# A nanobody interface with the ascorbate-specific PTS EIIA component

The target is the EIIA component of an ascorbate-specific phosphotransferase system (PTS) from Bacillaceae, or possibly one domain of it. The binder is a nanobody (VHH) of 112 residues.

Target sequence: MKLNKEVIRVGQLASDWEEAVKQCGQLLIENGNVEARYVSAMVETVHTLGPYIVIAPGVALPHARPEDGVLQQGISVYILRKPVSFSSDKEAIVFIGLAAQNKVMHLNLMKAVAEVIGDSEQLVQLKKARTVREVQQLFDKESG

Starting nanobody: EVQLVESGGGLVQAGGSLRLSCVASGIDVRYSALAWYRQPPGNERDWVATIHLPSTHYADSVKGRFTVSRDNAKNTLYLQMNSLEPEDTATYYCWDIDNRIWGQGTLVTVSS

This is the structural model for those sequences.
């Protein structure tokens, strides 16, 4: 998956998980992937369902449903300098915003994310990424 | 169409173990956010455990006793329940978080 630089930010600060989720979602708004209400839905889902969006050590996947305001599919990547806590045993330093128009697109985006975070070396490189190019390279997989 | 079918419930003595299964169709359990809930007799459904990619999450009442897992080849979610107590008696449900689909449930009865 090739990522535009506009959906990637590294070296950021956030005071809490809600700010991090909002900033991660703002990248999707600015890139035209989602309406503002989608980001509100992302935050509300964490309040309602807890930190289920923590999908790997230090990695969160903020997302909501297509009807919450998805315009076109895509992901954003928002990397903090310091992790923020969701609970005593759940935290994240990498936020990957996900917008999918339907279940098939959701699955395809999840497969791409899983290829990066499911490899321990790539997960470490993602959490340590200091440049947009480093993030782009992790997601830009060769075929085969 | 997403479908979830639970099985493995039954009668077990206190201190015993059971493994529940939730066979999924219409989704890929590898990439889905899935949860177990339980409904004790006369009560509302309570969250038990969640699995999302490699991450797992547990309610305090079951930590250390229950383990959620999956078999990607069988497209199946599991709940391993150990050290069962009568208070664990409930109908157990599999839940697809993002699609908001429930299974039909499987009854677990823990006798003293």

Numbering runs sequentially along each chain rather than by an antibody scheme. The site on the target combines loop residues, including Tyr52, Val54, Ile55, Ala56, His63 and Arg65, with a helical surface bearing Leu107, Met110, Lys111, Ala114 and Ile117. Target Asp89 and Lys90 also take part. In the starting design, CDR1 faces the helical surface, CDR2 lies around target Ile55, and CDR3 reaches target Tyr52, His63 and Arg65.

All structures and effects described here are computed predictions rather than measurements, and real binding may differ. Each candidate is made from the current lead, the best design so far, and compared with it.

## CDR1 beside target Leu107

The first candidate carries Asp28Ile in CDR1, which is predicted to improve binding over the starting design. Binder Asp28 only grazes target Leu107, whereas isoleucine rests against it. A branched hydrocarbon probably suits this nonpolar neighbour better than a carboxylate, which prefers to stay in water. Asp28Ile is carried forward.

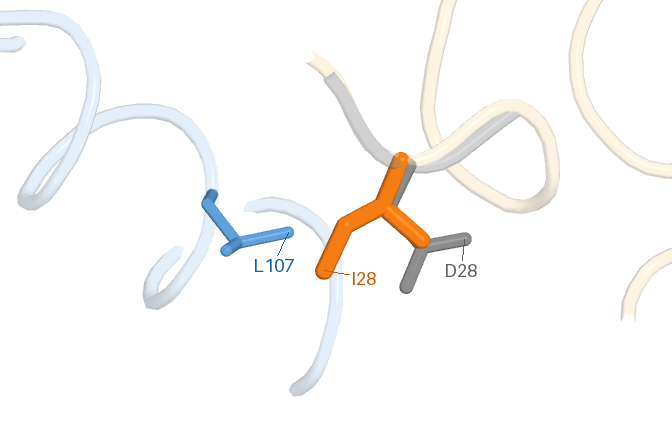
Asp28Ile beside target Leu107, with the old side chain in gray, the new one in orange and the target residue in blue. In every panel, a dashed line is a polar contact in that particular model; the text goes by what most predictions agree on, which may be fewer bonds.

## CDR2 and CDR3 at the target loops

If the current lead receives His52Phe in CDR2, it is expected to bind less strongly. Binder His52 lies against target Tyr52 and Ile55 and forms a hydrogen bond to the backbone of that tyrosine. Phenylalanine keeps these neighbours and adds target Leu61, His63 and Met110, but cannot form the bond.

Other contacts also disappear: binder Tyr31 leaves target Ala114, binder Ser55 no longer rests on target Ile55, and binder Thr56 loses its backbone hydrogen bond to target Lys90. The added nonpolar contact apparently does not repay these losses. His52 stays.

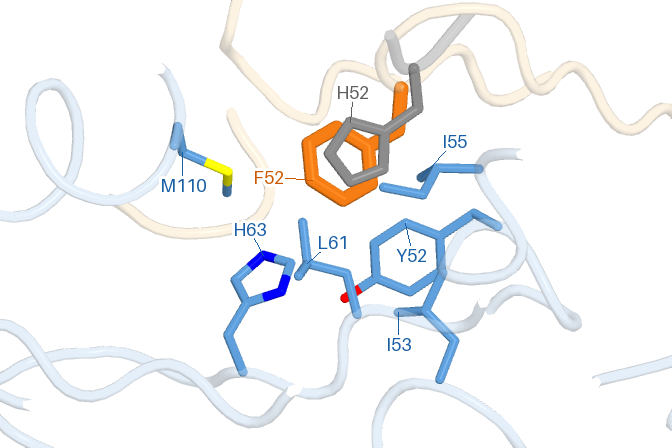
His52Phe among target Tyr52, Ile53, Ile55, Leu61, His63 and Met110.

For the candidate carrying Arg100Lys in CDR3, predicted association is disfavored relative to the current lead. Either side chain touches target Arg65 and places a positive charge near that residue's own. Because the contacts are alike, they do not explain the decline. The binder keeps Arg100.

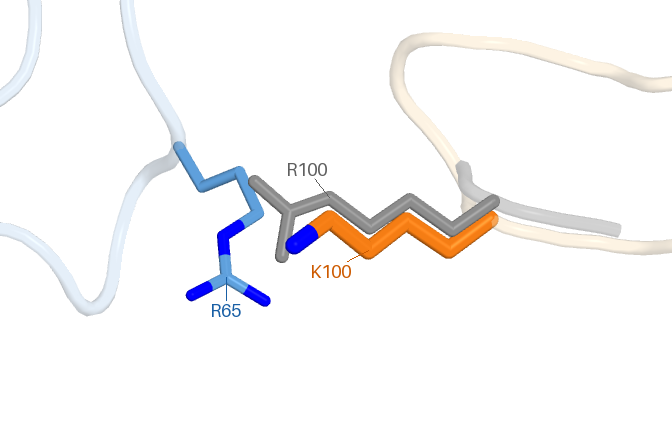
Arg100Lys next to target Arg65.

## CDR2 and CDR1 on the helical surface

With Leu53Lys in CDR2, the prediction is that the nanobody may well bind far less avidly. Binder Leu53 sits against target Ile55 and Met110, bridging loop and helix. The lysine candidate cannot be placed reliably on the target, so its contacts are unknown. A likely cause is the cost of bringing a charge into nonpolar surroundings, and Leu53 is retained.

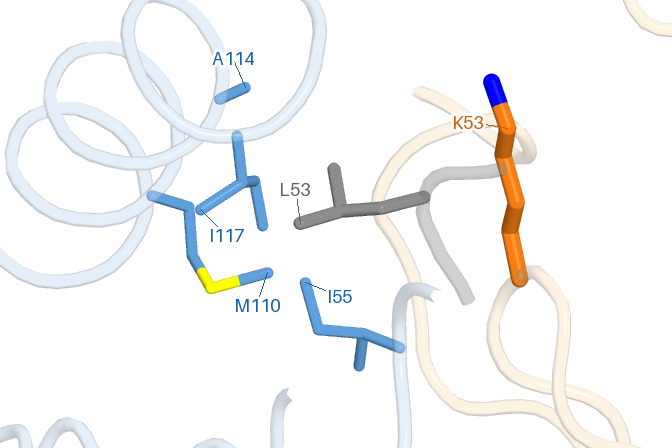
Leu53Lys with target Ile55, Met110, Ala114 and Ile117.

With Tyr31Trp in CDR1, the modelled hold on the target loosens greatly. Binder Tyr31 spreads across target Leu107, Met110, Lys111 and Ala114, while the tryptophan candidate yields no dependable arrangement of the complex. This suggests that the surface suits the particular shape of tyrosine, which the bulkier fused rings may not match. Tyr31 remains.

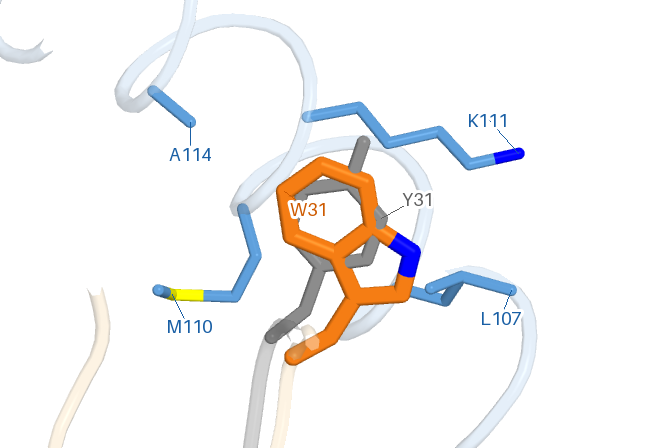
Tyr31Trp with target Leu107, Met110, Lys111 and Ala114.

## Around target His63 and Val54

Asp98Ser in CDR3 gives weaker predicted binding than the current lead. Binder Asp98 forms hydrogen bonds with target Tyr52 and His63 and also leans against the histidine. Serine merely brushes target His63, Arg65 and His106, and binder Ala33 loses contact with target Tyr52. Although polar, serine is probably too short to stand in for the carboxylate, so Asp98 is kept.

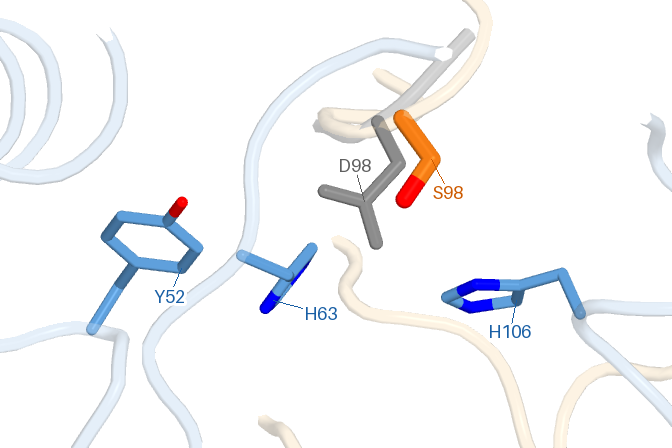
Asp98Ser near target Tyr52, His63 and His106.

The computed effect of Ser55Ala in CDR2 is to improve binding. Binder Ser55 makes a hydrogen bond to the backbone of target Val54 and touches target Ile55. Alanine gives up that bond, stays against the isoleucine and joins it through a backbone-to-backbone hydrogen bond.

A hydroxyl must shed water to enter an interface, so its hydrogen bond is not always a net gain. A nonpolar side chain may simply suit this spot better. Ser55Ala joins Asp28Ile in the current lead.

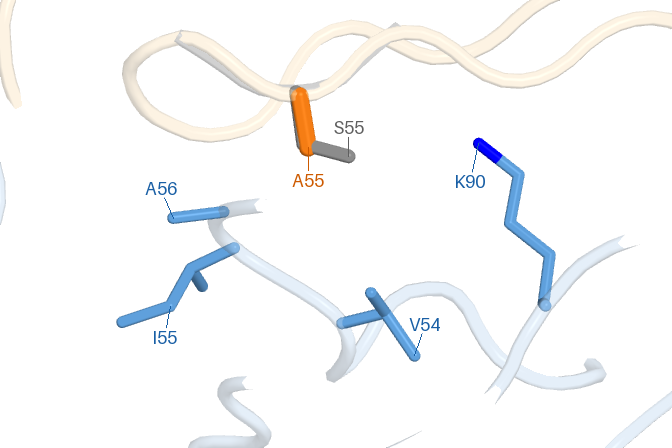
Ser55Ala with target Val54, Ile55, Ala56 and Lys90.

## From target Leu107 to Ile117

If Tyr31His is introduced in CDR1, the nanobody is predicted to bind much less strongly. In the current lead, the tyrosine covers target Leu107, Lys111 and Ala114. With histidine, no trustworthy binding geometry emerges. Its smaller, more polar ring may cover the helix poorly, and the similar result with tryptophan implies that being aromatic is not enough here. The binder keeps Tyr31.

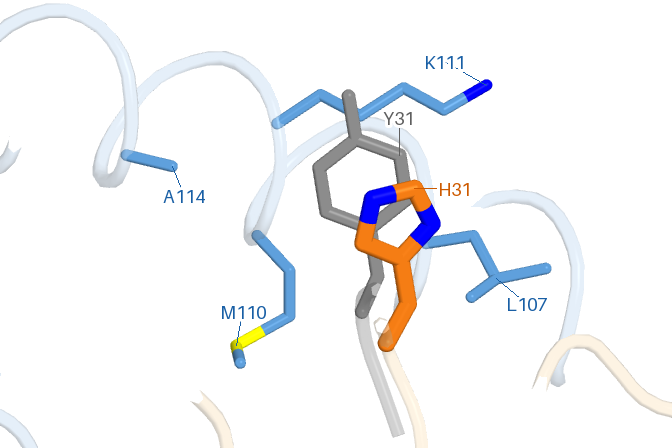
Tyr31His with target Leu107, Met110, Lys111 and Ala114.

For the candidate carrying Pro54Leu in CDR2, modelled association is strongly favored over the current lead. Binder Pro54 touches target Ile55 and Ala56. Leucine keeps the contact with target Ala56, reaches target Ile117 and forms a backbone-to-backbone hydrogen bond with target Ile55.

Proline has no backbone NH to donate and restricts the shape of a loop. Replacing it plausibly lets the two backbones pair while supplying a longer nonpolar side chain, though this candidate does not separate those effects. Pro54Leu is carried forward.

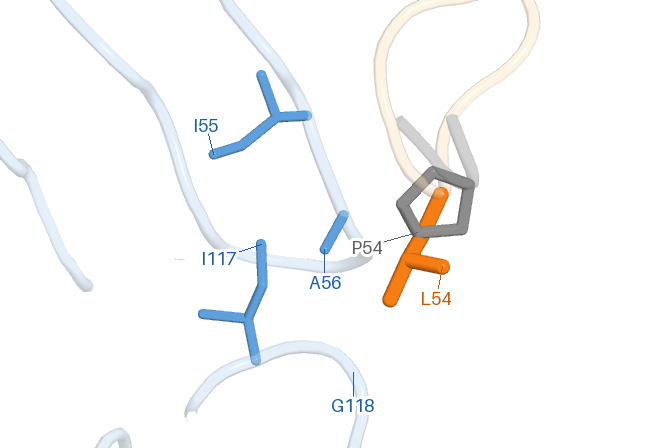
Pro54Leu with target Ile55, Ala56, Ile117 and Gly118.

## CDR3 near target Arg65 and CDR2 near target Gly118

With Asp98Leu in CDR3, the predicted hold on the target loosens. The hydrogen bonds from binder Asp98 to target Tyr52 and His63 vanish, and leucine settles against target Arg65 and His106 instead. Serine and leucine both forfeit these bonds and both fare worse, which points to the carboxylate as the useful feature. Asp98 stays.

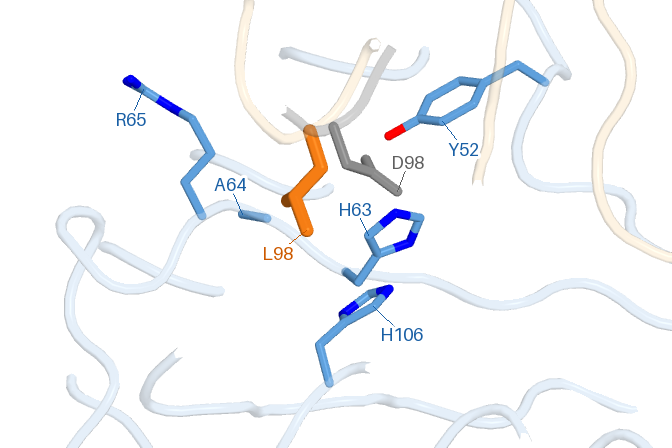
Asp98Leu among target Tyr52, His63, Ala64, Arg65 and His106.

Set against the current lead, Leu54Phe in CDR2 is roughly equivalent in computed binding. Phenylalanine preserves the backbone bond with target Ile55 and the contacts with target Ala56 and Ile117. It also reaches target Ala114 and Gly118, while binder Trp95 comes to touch target Leu49. These additions bring no clear benefit, suggesting that the features shared by leucine and phenylalanine matter most. Leu54 is retained.

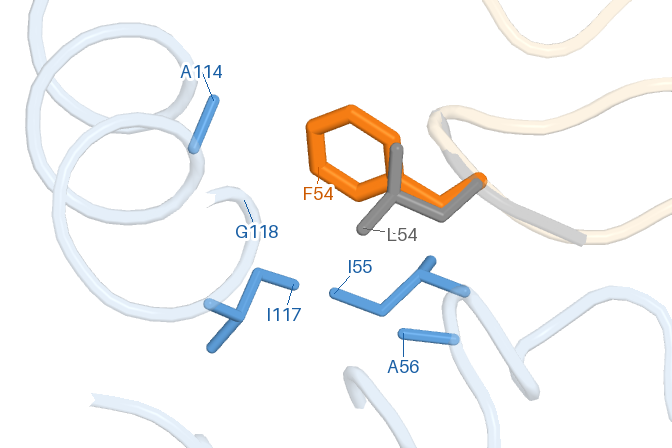
Leu54Phe with target Ile55, Ala56, Ala114, Ile117 and Gly118.

Arg100His in CDR3 does essentially nothing to predicted binding. Binder Arg100 holds its positive charge close to target Arg65, whereas histidine, usually neutral, rests against that residue without the same charge conflict. Binder Trp95 again gains contact with target Leu49. Both changes look helpful, so the contacts leave the lack of a gain unexplained. The current lead keeps Arg100.

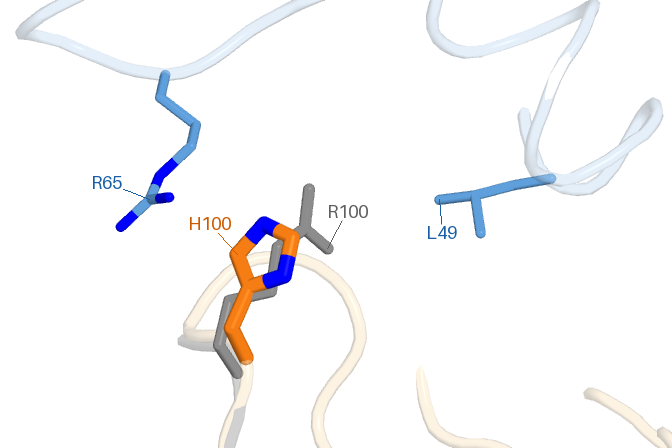
Arg100His with target Leu49 and Arg65.

## CDR2 around target Lys90 and Ile55

If the nanobody takes Thr56Gln in CDR2, it is expected to bind about as strongly as before. Both residues make a backbone hydrogen bond to target Lys90. An interaction made through the main chain probably depends little on which of these side chains is attached. Thr56 remains.

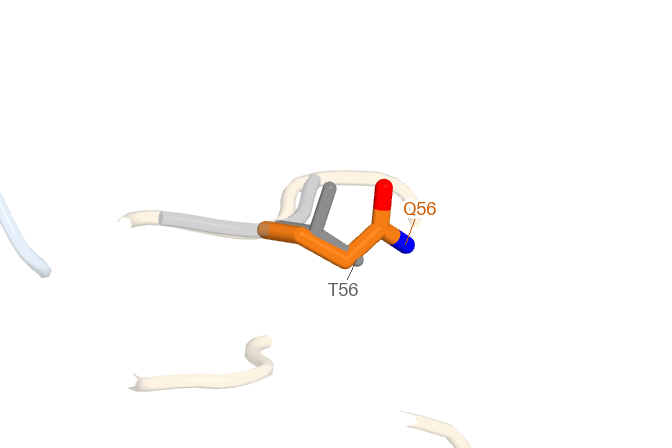
Thr56Gln, with no target residue near enough to be drawn.

With Ala55Val in CDR2, the modelled nanobody may well bind much as before. Binder Ala55 touches target Val54 and Ile55 and pairs with the latter's backbone. Valine extends the contact to target Ala56 and Lys90 but lacks that backbone bond.

Nearby, binder Leu54 parts from target Ile117, and binder His57 loses both its contact with target Tyr52 and its hydrogen bond to the backbone of target Val54. Gains and losses seem to cancel, and Ala55 stays.

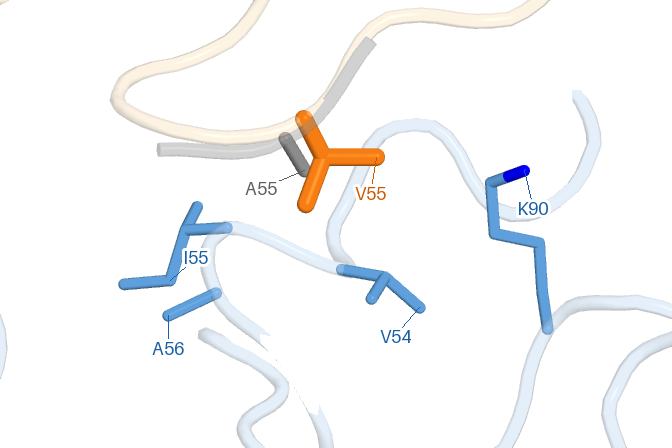
Ala55Val with target Val54, Ile55, Ala56 and Lys90.

With Ala55Met, the computed hold on the target is about unchanged. Methionine keeps alanine's neighbours, target Val54 and Ile55, and stretches to target Ala56, Pro57 and Lys90. However, its backbone no longer bonds to target Ile55, binder Leu54 leaves target Ile117, and binder Thr56 loses its bond to target Lys90. As with valine, extra bulk appears to trade one set of contacts for another. Ala55 is kept.

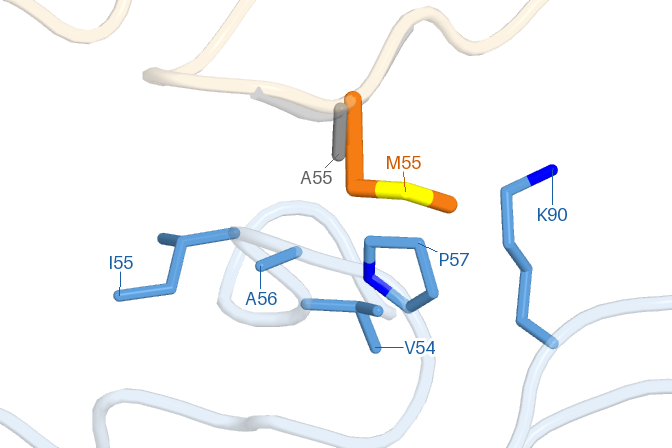
Ala55Met with target Val54, Ile55, Ala56, Pro57 and Lys90.

Leu53Arg in CDR2 gives far weaker predicted binding than the current lead. Binder Leu53 now nestles among target Ile55, Met110, Ala114 and Ile117. Arginine retains only target Ile55 and Met110, and binder Leu54 also loses touch with target Ile117. Together with the lysine result, this suggests that the nonpolar patch poorly accommodates a long, positively charged side chain. Leu53 remains.

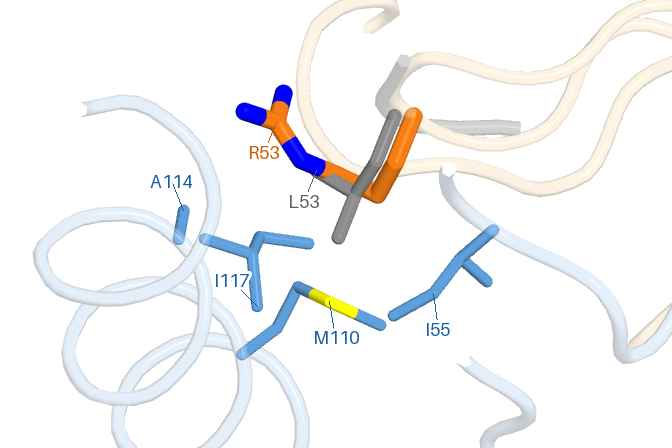
Leu53Arg with target Ile55, Met110, Ala114 and Ile117.

## The whole interface

The best design overall combines Asp28Ile, Pro54Leu and Ser55Ala. It is predicted to bind far better than the starting nanobody, and its interface is modelled with confidence.

Final nanobody: EVQLVESGGGLVQAGGSLRLSCVASGIIVRYSALAWYRQPPGNERDWVATIHLLATHYADSVKGRFTVSRDNAKNTLYLQMNSLEPEDTATYYCWDIDNRIWGQGTLVTVSS

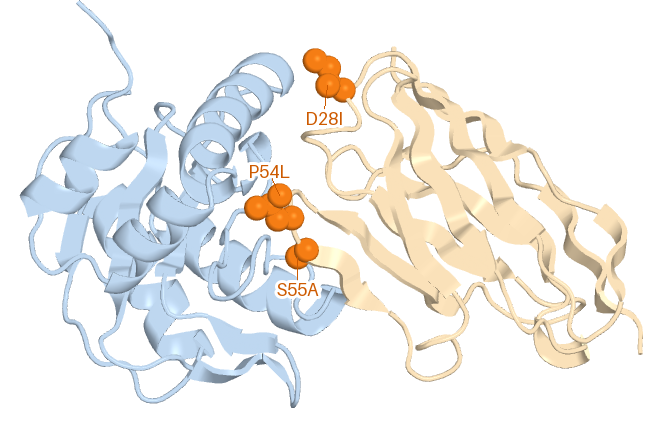
The final complex, with the target in pale blue, the binder in pale orange and the side chains that differ from the start as orange spheres.

The predictions favor a binder that covers the target's helical surface with well-fitted, largely nonpolar side chains. In the binder, that means isoleucine at 28, tyrosine at 31 and leucine at 53. Binder position 54 does best with leucine or phenylalanine, which reach target Ile117 and allow backbone pairing with target Ile55. At binder position 55, alanine is enough, and valine or methionine brings no clear gain.

At the target loops, the predictions favor specific polar partners: binder His52 for the backbone of target Tyr52, and binder Asp98 for target Tyr52 and His63. There is more freedom at binder position 56, which accepts threonine or glutamine, and at 100, which accepts arginine or histidine but does worse with lysine.

The binder residues most strongly disfavored in the predictions are lysine or arginine at 53, tryptophan or histidine at 31, and proline at 54. Giving up the hydrogen bonds at 52 or 98 is also expected to weaken binding, even when the replacement makes new contacts of its own.